# Recognition of bacterial cytidine deaminase by a minibinder

The target is bacterial cytidine deaminase: MDRVSKTNYYLDIAQTVLERSTCLRFRFGAIIVKNDSIVSTGYNGAPRGRKNCTDIGSCVCGSGSHGKDSSDACRAVHAEMNCIISATREQMLDSTMYLCGVDAVTGEIINDANSCQTCRRMIINAGISKVVIRSSPTCYVTYNVRDWVLNDDSIGY

The starting minibinder is: DEDYPGMSEEQFMSLLEILAGMSAEELEEFIQLYKERLEDGELSEKQIMSSAQYQEIKDLLEEAQQ

Computed backbone of the complex, before any changes:
């Protein structure tokens, strides 16, 4: 009988966190872990006002999009921001963020989820060292945040 | 008249450090998302800035826009 790995355990927790998301299109959950302790959690909120993703007829934000306009329109990927707000820099320095997103309609895990430009900047500035993103029920991708500083042209420097 | 008690000093200073390295465009996005979550009632009391804290964020945006 195989015990769940620590990485999949934390990803399962992030996936449970997304159940609180109010977005009708994409639901994201994130946790920050340092020294085997969960220091914060966060999920994305619904679009507000007179329209949400379903009211617009199409979602202008896309999974894996790195544009500001996609983040403003859908707000699907800002679980990271809410996670960071709830912690301190001391708690986040050299920590790992675990992120999971699902399609709110189908329930399927988003296989190409990635942080938006603003969230990546916040993650970098918080001193988080790794981001682990679930890509399927059995797979995940680990990003070394240092690589984002060195190689990611989408941040807009 | 009523003001929120605000984020703890430690949390707020951490947030300020994170935001100080951001472009005006990124700061505008942060502010928009914060306001939307506040108005939707999805922020805990610990995540809600006082008026003074929020003004510091707006000042940071103004500096970035120059």
């Amino acid at each position: 009988m195989d015990r769940v790995s620590k990485t999949n355990y934390y990803l399962d927790i992030a996936q449970t966190v997304l159940e609180r998301s109010t977005c009708l299109r994409f639901r994201f959950g994130a946790i920050i872990v340092k020294n085997d302790s969960i220091v914060s959690t966060g999920y994305n909120g619904a679009p507000r006002g007179r329209k949400n993703c379903t009211d617009i007829g199409s979602c202008v934000c896309g999974s894996g999009s790195h544009g500001k306009d996609s983040s403003d329109a859908c707000r699907a990927v800002h679980a990271e921001m809410n996670c960071i707000i709830s912690a301190t820099r001391e708690q986040m320095l050299d920590s790992t963020m675990y992120l999971c997103g699902v399609d709110a309609v189908t329930g399927e895990i988003i296989n190409d989820a990635n942080s938006c430009q603003t969230c990546r900047r916040m993650i970098i500035n918080a001193g988080i060292s790794k981001v682990v993103i679930r890509s399927s029920p059995t797979c995940y991708v680990t990003y070394n945040v240092r690589d984002w500083v060195l190689n990611d042209d989408s941040i807009g420097y | 008249d009523e003001d929120y008690p605000g984020m703890s000093e430690e949390q707020f200073m951490s947030l300020l450090e994170i935001l100080a390295g951001m472009s005006a465009e990124e700061l505008e996005e942060f502010i928009q998302l914060y306001k939307e979550r506040l108005e939707d009632g999805e922020l805990s009391e610990k995540q809600i800035m006082s008026s003074a804290q929020y003004q510091e964020i707006k000042d940071l945006l103004e500096e970035a826009q120059q």

All structures and binding effects here are computational predictions, not experimental measurements.

## 1. G21P and F30R

If G21P and F30R are applied to the binder, binding is predicted to go down. G21, in helix 1, only grazes target R121 and N125, while F30, in helix 2, rests against target M81, I85 and M122. The candidate has no reliable pose. Arginine may suit that nonpolar patch poorly, or proline may distort the helix.

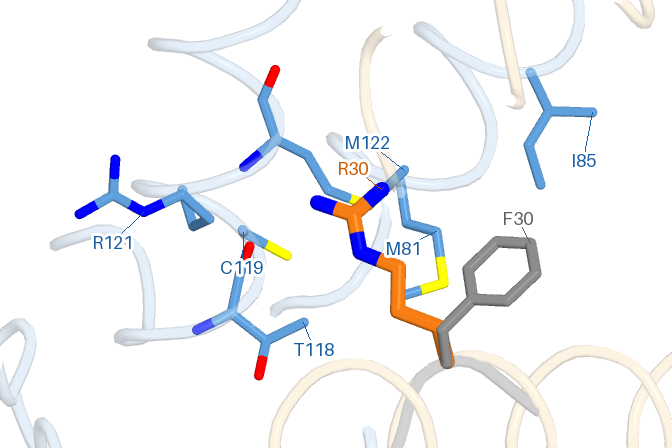
F30R is overlaid on the earlier pose near target M81, I85 and M122, with the old side chain gray, the new one orange and target residues blue. Each close-up shows one of several predicted models, with close polar atoms joined by dashes; a bond that most other predictions lack is treated as absent in the text.

## 2. I18N and E26R

Calculations indicate that I18N with E26R disfavors complex formation. I18, in helix 1, lies against target M122, N125 and A126. E26, in helix 2, hydrogen-bonds to target Q117 and touches T118 and R121. The new contacts are uncertain, but lost nonpolar surface or repulsion from target R121 could be responsible.

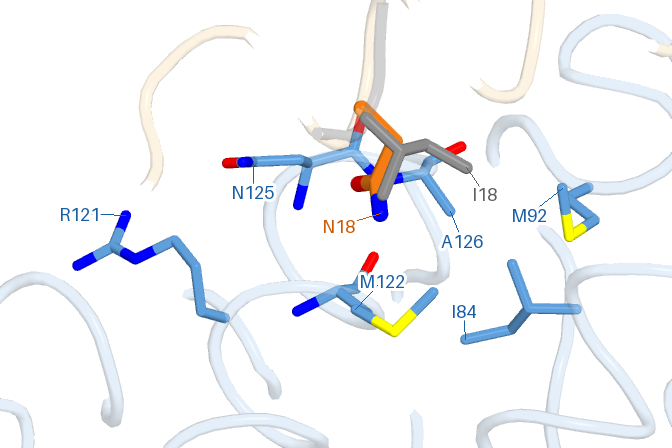
I18N is overlaid on the earlier pose near target M122, N125 and A126.

## 3. L33E

The L33E candidate is expected to bind less avidly than the working design. L33, in helix 2, fits against target R75, H78 and M81, and no dependable pose emerges with glutamate. Despite the nearby arginine, partly burying a carboxylate probably costs more than it returns.

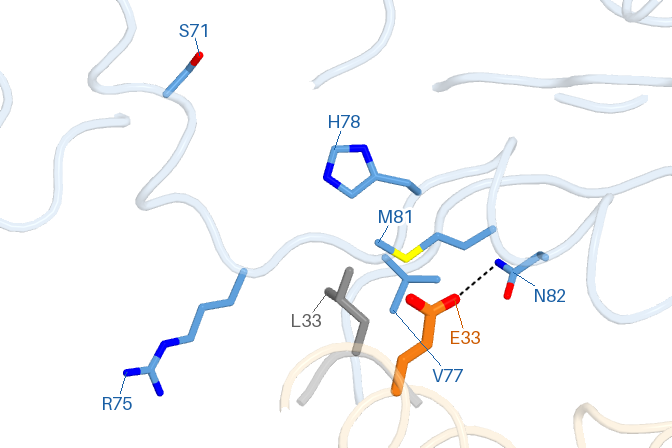
L33E is shown with target R75, H78 and M81.

## 4. E28Y and E29Q

E28Y and E29Q, when placed in the working design, shift predicted binding unfavorably. In helix 2, E28 has no lasting target contact, whereas E29 hydrogen-bonds to target T118. A neutral amide may accept that bond less well, but the pose is unresolved and the tyrosine may also contribute.

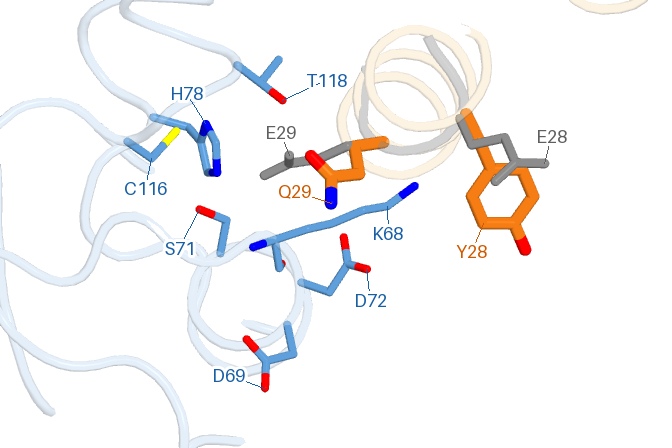
E29Q and E28Y are overlaid on the earlier pose near target H78, C116 and T118.

## 5. E26K and Q32L

If E26K and Q32L are applied, computed binding goes down. Q32, in helix 2, only brushes target R75, and the candidate cannot be placed reliably. Like E26R, E26K would put positive charge near target R121, suggesting repulsion, although neither replacement is tested alone.

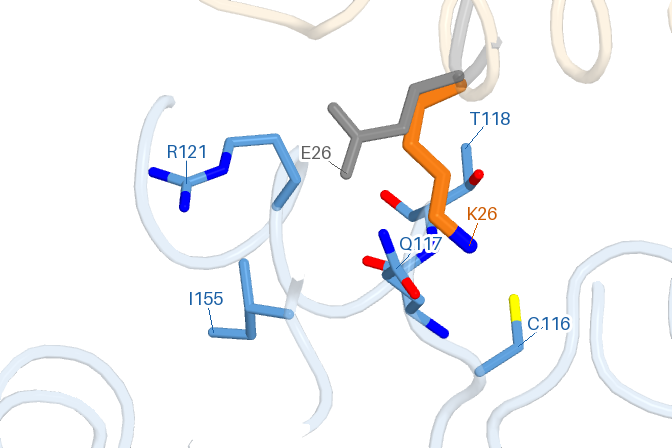
E26K is overlaid on the earlier pose near target Q117, T118 and R121.

## 6. I18H and K35H

Calculations indicate that I18H with K35H disfavors association. K35, in helix 2, makes no persistent target contact, so suspicion falls on position 18, where a polar ring may fit poorly against target M122 and A126. No trustworthy pose is available to confirm this.

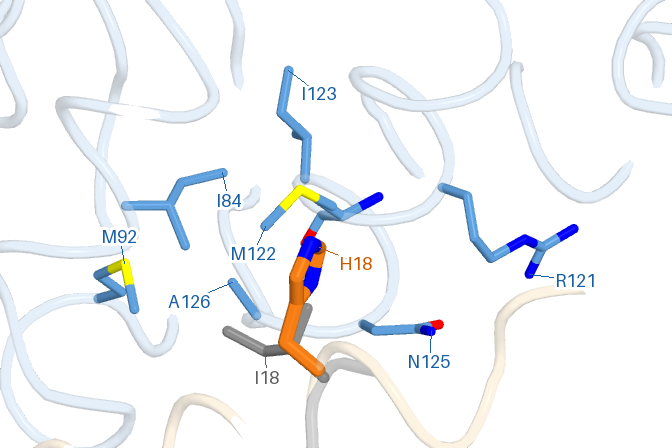
I18H is overlaid on the earlier pose near target M122, N125 and A126.

## 7. E10K and F30L

The candidate carrying E10K and F30L is predicted to bind less avidly. E10, in helix 1, touches target T88 and lies near target E90, so lysine might relieve a repulsion. Leucine, however, may cover the nonpolar patch beneath binder F30 less fully. The pose is uncertain, and the two effects cannot be separated.

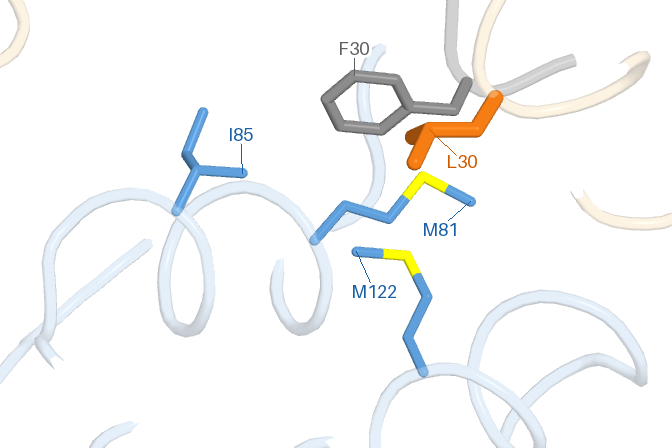
F30L is shown with target M81, I85 and M122.

## 8. Q32E

Q32E, when placed in the working design, shifts predicted binding favorably and is carried forward. Glutamine skims target R75, but glutamate has no steady partner, so local contacts do not explain the gain. Elsewhere, binder E39 gains contact with target P47 and a backbone hydrogen bond to target R48, while binder R37 moves its packing from target N82 to I85.

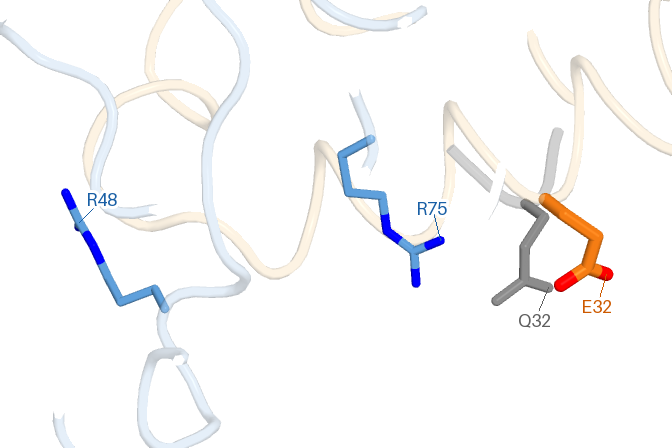
Q32E is shown with target R48 and R75.

## 9. Q11R

If Q11R is applied, predicted binding falls sharply. Q11, in helix 1, hydrogen-bonds to the backbone of target S86, and arginine yields no convincing pose. A backbone partner has little freedom to move, so the longer, charged side chain probably cannot fit the same space.

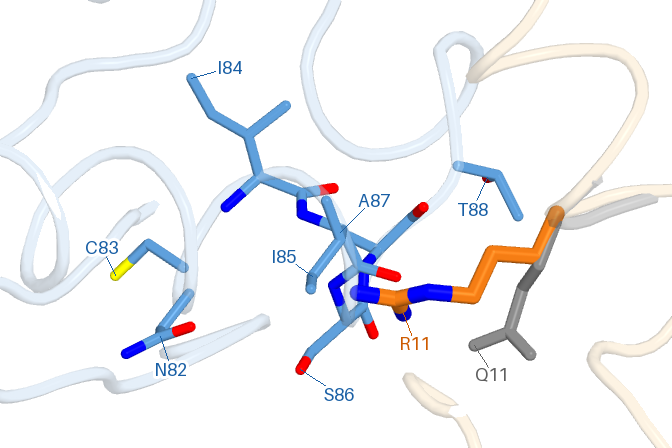
Q11R is overlaid on the earlier pose near target I85, S86 and A87.

## 10. E39S and D40N

Calculations indicate that E39S with D40N disfavors complex formation. At the end of helix 2, E39 forms a salt bridge with target R50 and backbone hydrogen bonds with target R48 and G49. Binder D40 lies along target G45 to P47, bonding to the backbone of A46. Neither new residue holds this loop, which plausibly explains the loss.

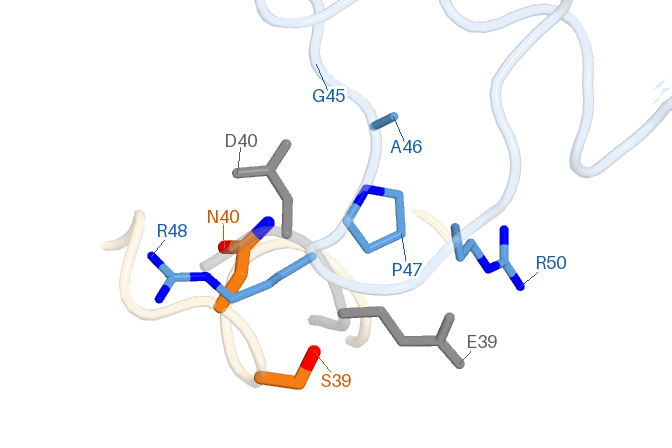
D40N and E39S are shown with target A46, P47, R48 and R50.

## 11. E17N and E45D

The candidate with E17N and E45D is expected to bind far less avidly. E17, in helix 1, forms a salt bridge with target R89, while the binder's loop residue E45 has no regular partner. Losing the ion pair is the likelier cause, though the replacements come together and the new geometry is undetermined.

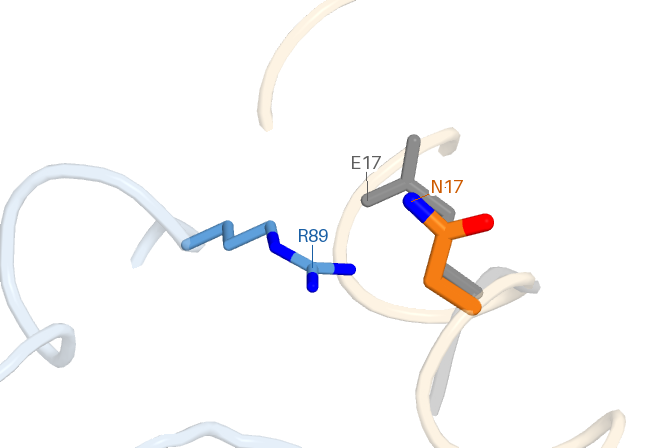
E17N is shown with target R89.

## 12. L16F and R37M

L16F and R37M together shift computed binding favorably, and both join the working design. Position 16, in helix 1, has no stable target contact before or after. In helix 2, R37 hydrogen-bonds to target N82 and touches I85, whereas M37 settles against target H78, M81 and N82. Binder E42 also gains a hydrogen bond to target H78. A flexible, nonpolar chain may suit this surface, but neither replacement can be credited alone.

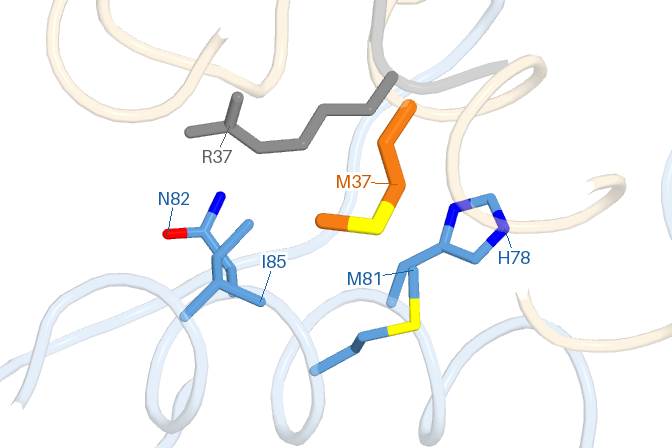
R37M is shown with target H78, M81, N82 and I85.

## 13. L33W

If L33W is applied, predicted binding goes up, and the replacement is kept. Leucine at this stage touches target V77 and M81, while tryptophan spans target H78, M81, N82 and I85. The pose shifts, with binder M37 giving up its contacts on that patch and binder E26 regaining target Q117 and T118. The broad indole probably covers this partly nonpolar surface better than leucine, without glutamate's cost of burying a charge.

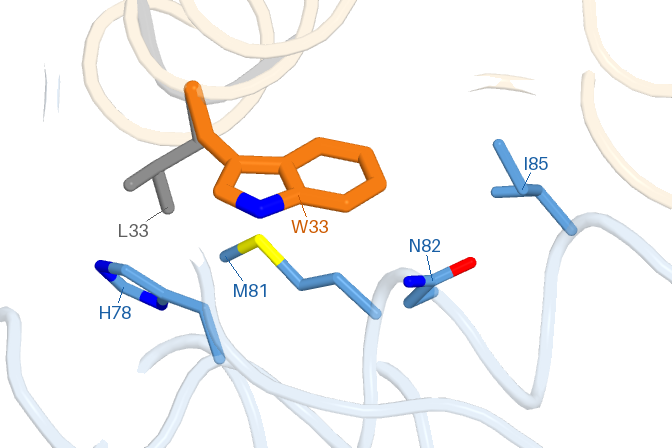
L33W is shown with target H78, M81, N82 and I85, with the old binder laid onto the new pose.

## 14. E32K

Calculations indicate that E32K is roughly neutral toward complex formation, so E32 stays. Glutamate now grazes target R50, while lysine lies against the like-charged target R75. Added contact may offset repulsion, or the position may matter little in this pose.

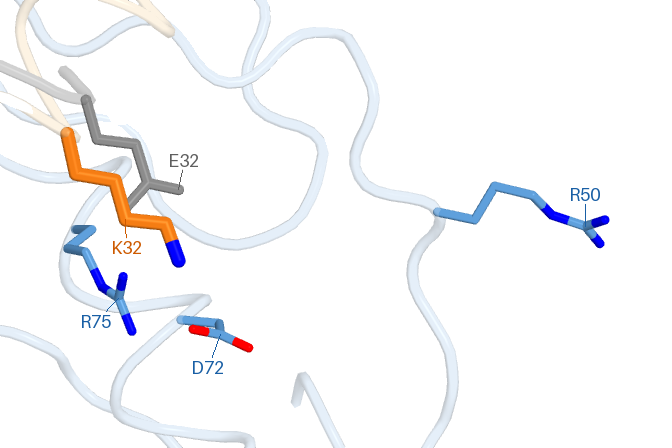
E32K is shown with target R50, D72 and R75.

## 15. D40A

The D40A candidate is expected to bind much as the working design does, and is not adopted. Alanine gives up a salt bridge to target R48 and makes no steady contact in return. That ion pair apparently adds little here, perhaps because water competes for both charges.

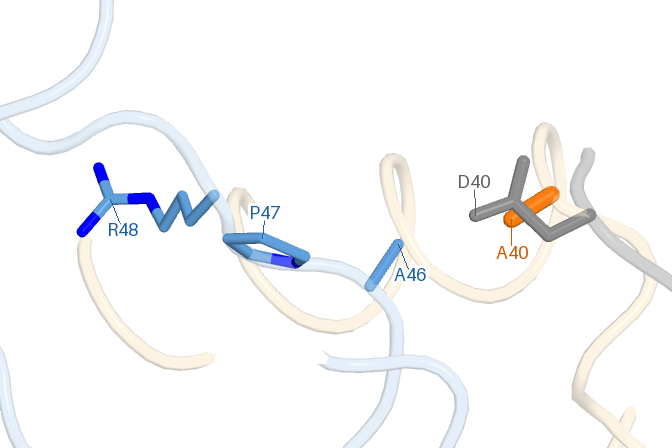
D40A is shown with target A46, P47 and R48.

## 16. E32W

E32W, when placed in the working design, leaves predicted binding about where it was and is not kept. A glancing contact with target R50 gives way to one with target A73. Unlike its neighbor at position 33, this tryptophan seems to find little surface to cover.

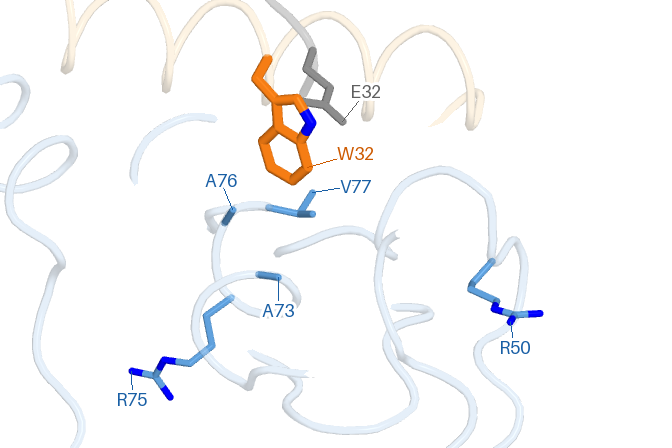
E32W is shown with target R50, A73 and R75.

## 17. D1G and M13E

If D1G and M13E are applied, computed binding goes up, and both are carried forward. Neither the binder's N-terminal residue nor position 13, in helix 1, holds a steady target contact before or after. The contacts do not explain this gain.

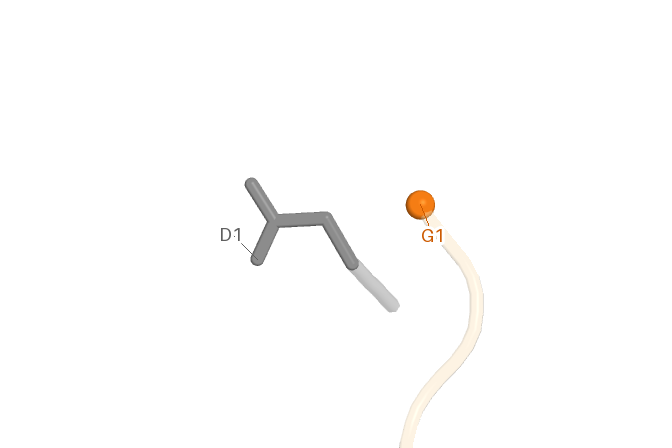
D1G is shown with the old binder laid onto the new pose and no target residue close enough to draw.

## 18. I18T

Calculations indicate that I18T is about neutral toward association, and I18 stays. Threonine loses contact with target R89 and A126 but keeps M122 and N125, including the backbone hydrogen bond to the latter. Binder L19 gains contact with target M122, which may compensate. Threonine is β-branched like isoleucine, unlike asparagine or histidine, so shape may matter more here than polarity.

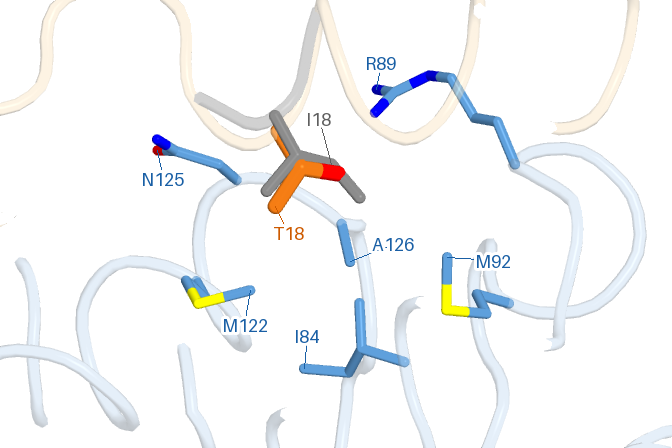
I18T is shown with target R89, M122, N125 and A126.

## The final design and what the target wants

The best design carries D1G, M13E, L16F, Q32E, L33W and R37M. Its interface is modelled with confidence, and it is predicted to bind far better than the starting design.

Its sequence is: GEDYPGMSEEQFESLFEILAGMSAEELEEFIEWYKEMLEDGELSEKQIMSSAQYQEIKDLLEEAQQ

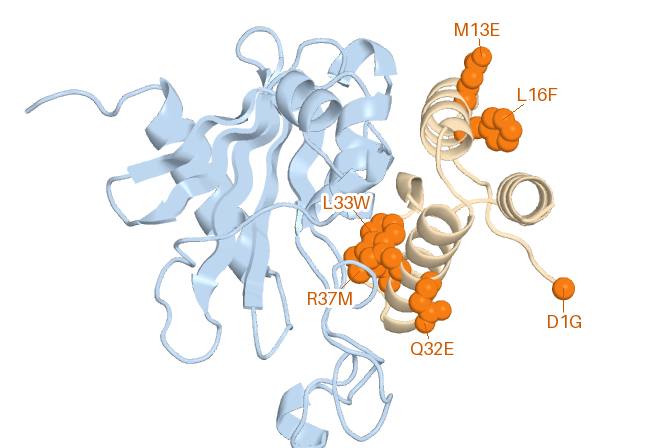
The final complex shows the target in pale blue and the binder in pale orange, with side chains that differ from the start as orange spheres.

The predictions favor a nonpolar center, with binder W33 across target H78, M81, N82 and I85, binder F30 on target I85 and M122, and a β-branched residue at position 18 against target M122 and N125. Around it, they favor keeping polar partners: binder Q11 for the target backbone at I85 and S86, and binder E17, E26 and E29 for target R89, R121 and T118, respectively. Support for F30 and these glutamates comes from paired replacements and is less certain. Once W33 is present, position 32 tolerates lysine or tryptophan, and position 40 tolerates alanine.

The predictions most directly disfavor arginine at binder position 11 and glutamate at 33. More tentatively, they argue against removing the charge at 17, placing asparagine or histidine at 18, and introducing positive charge at 26 or 30.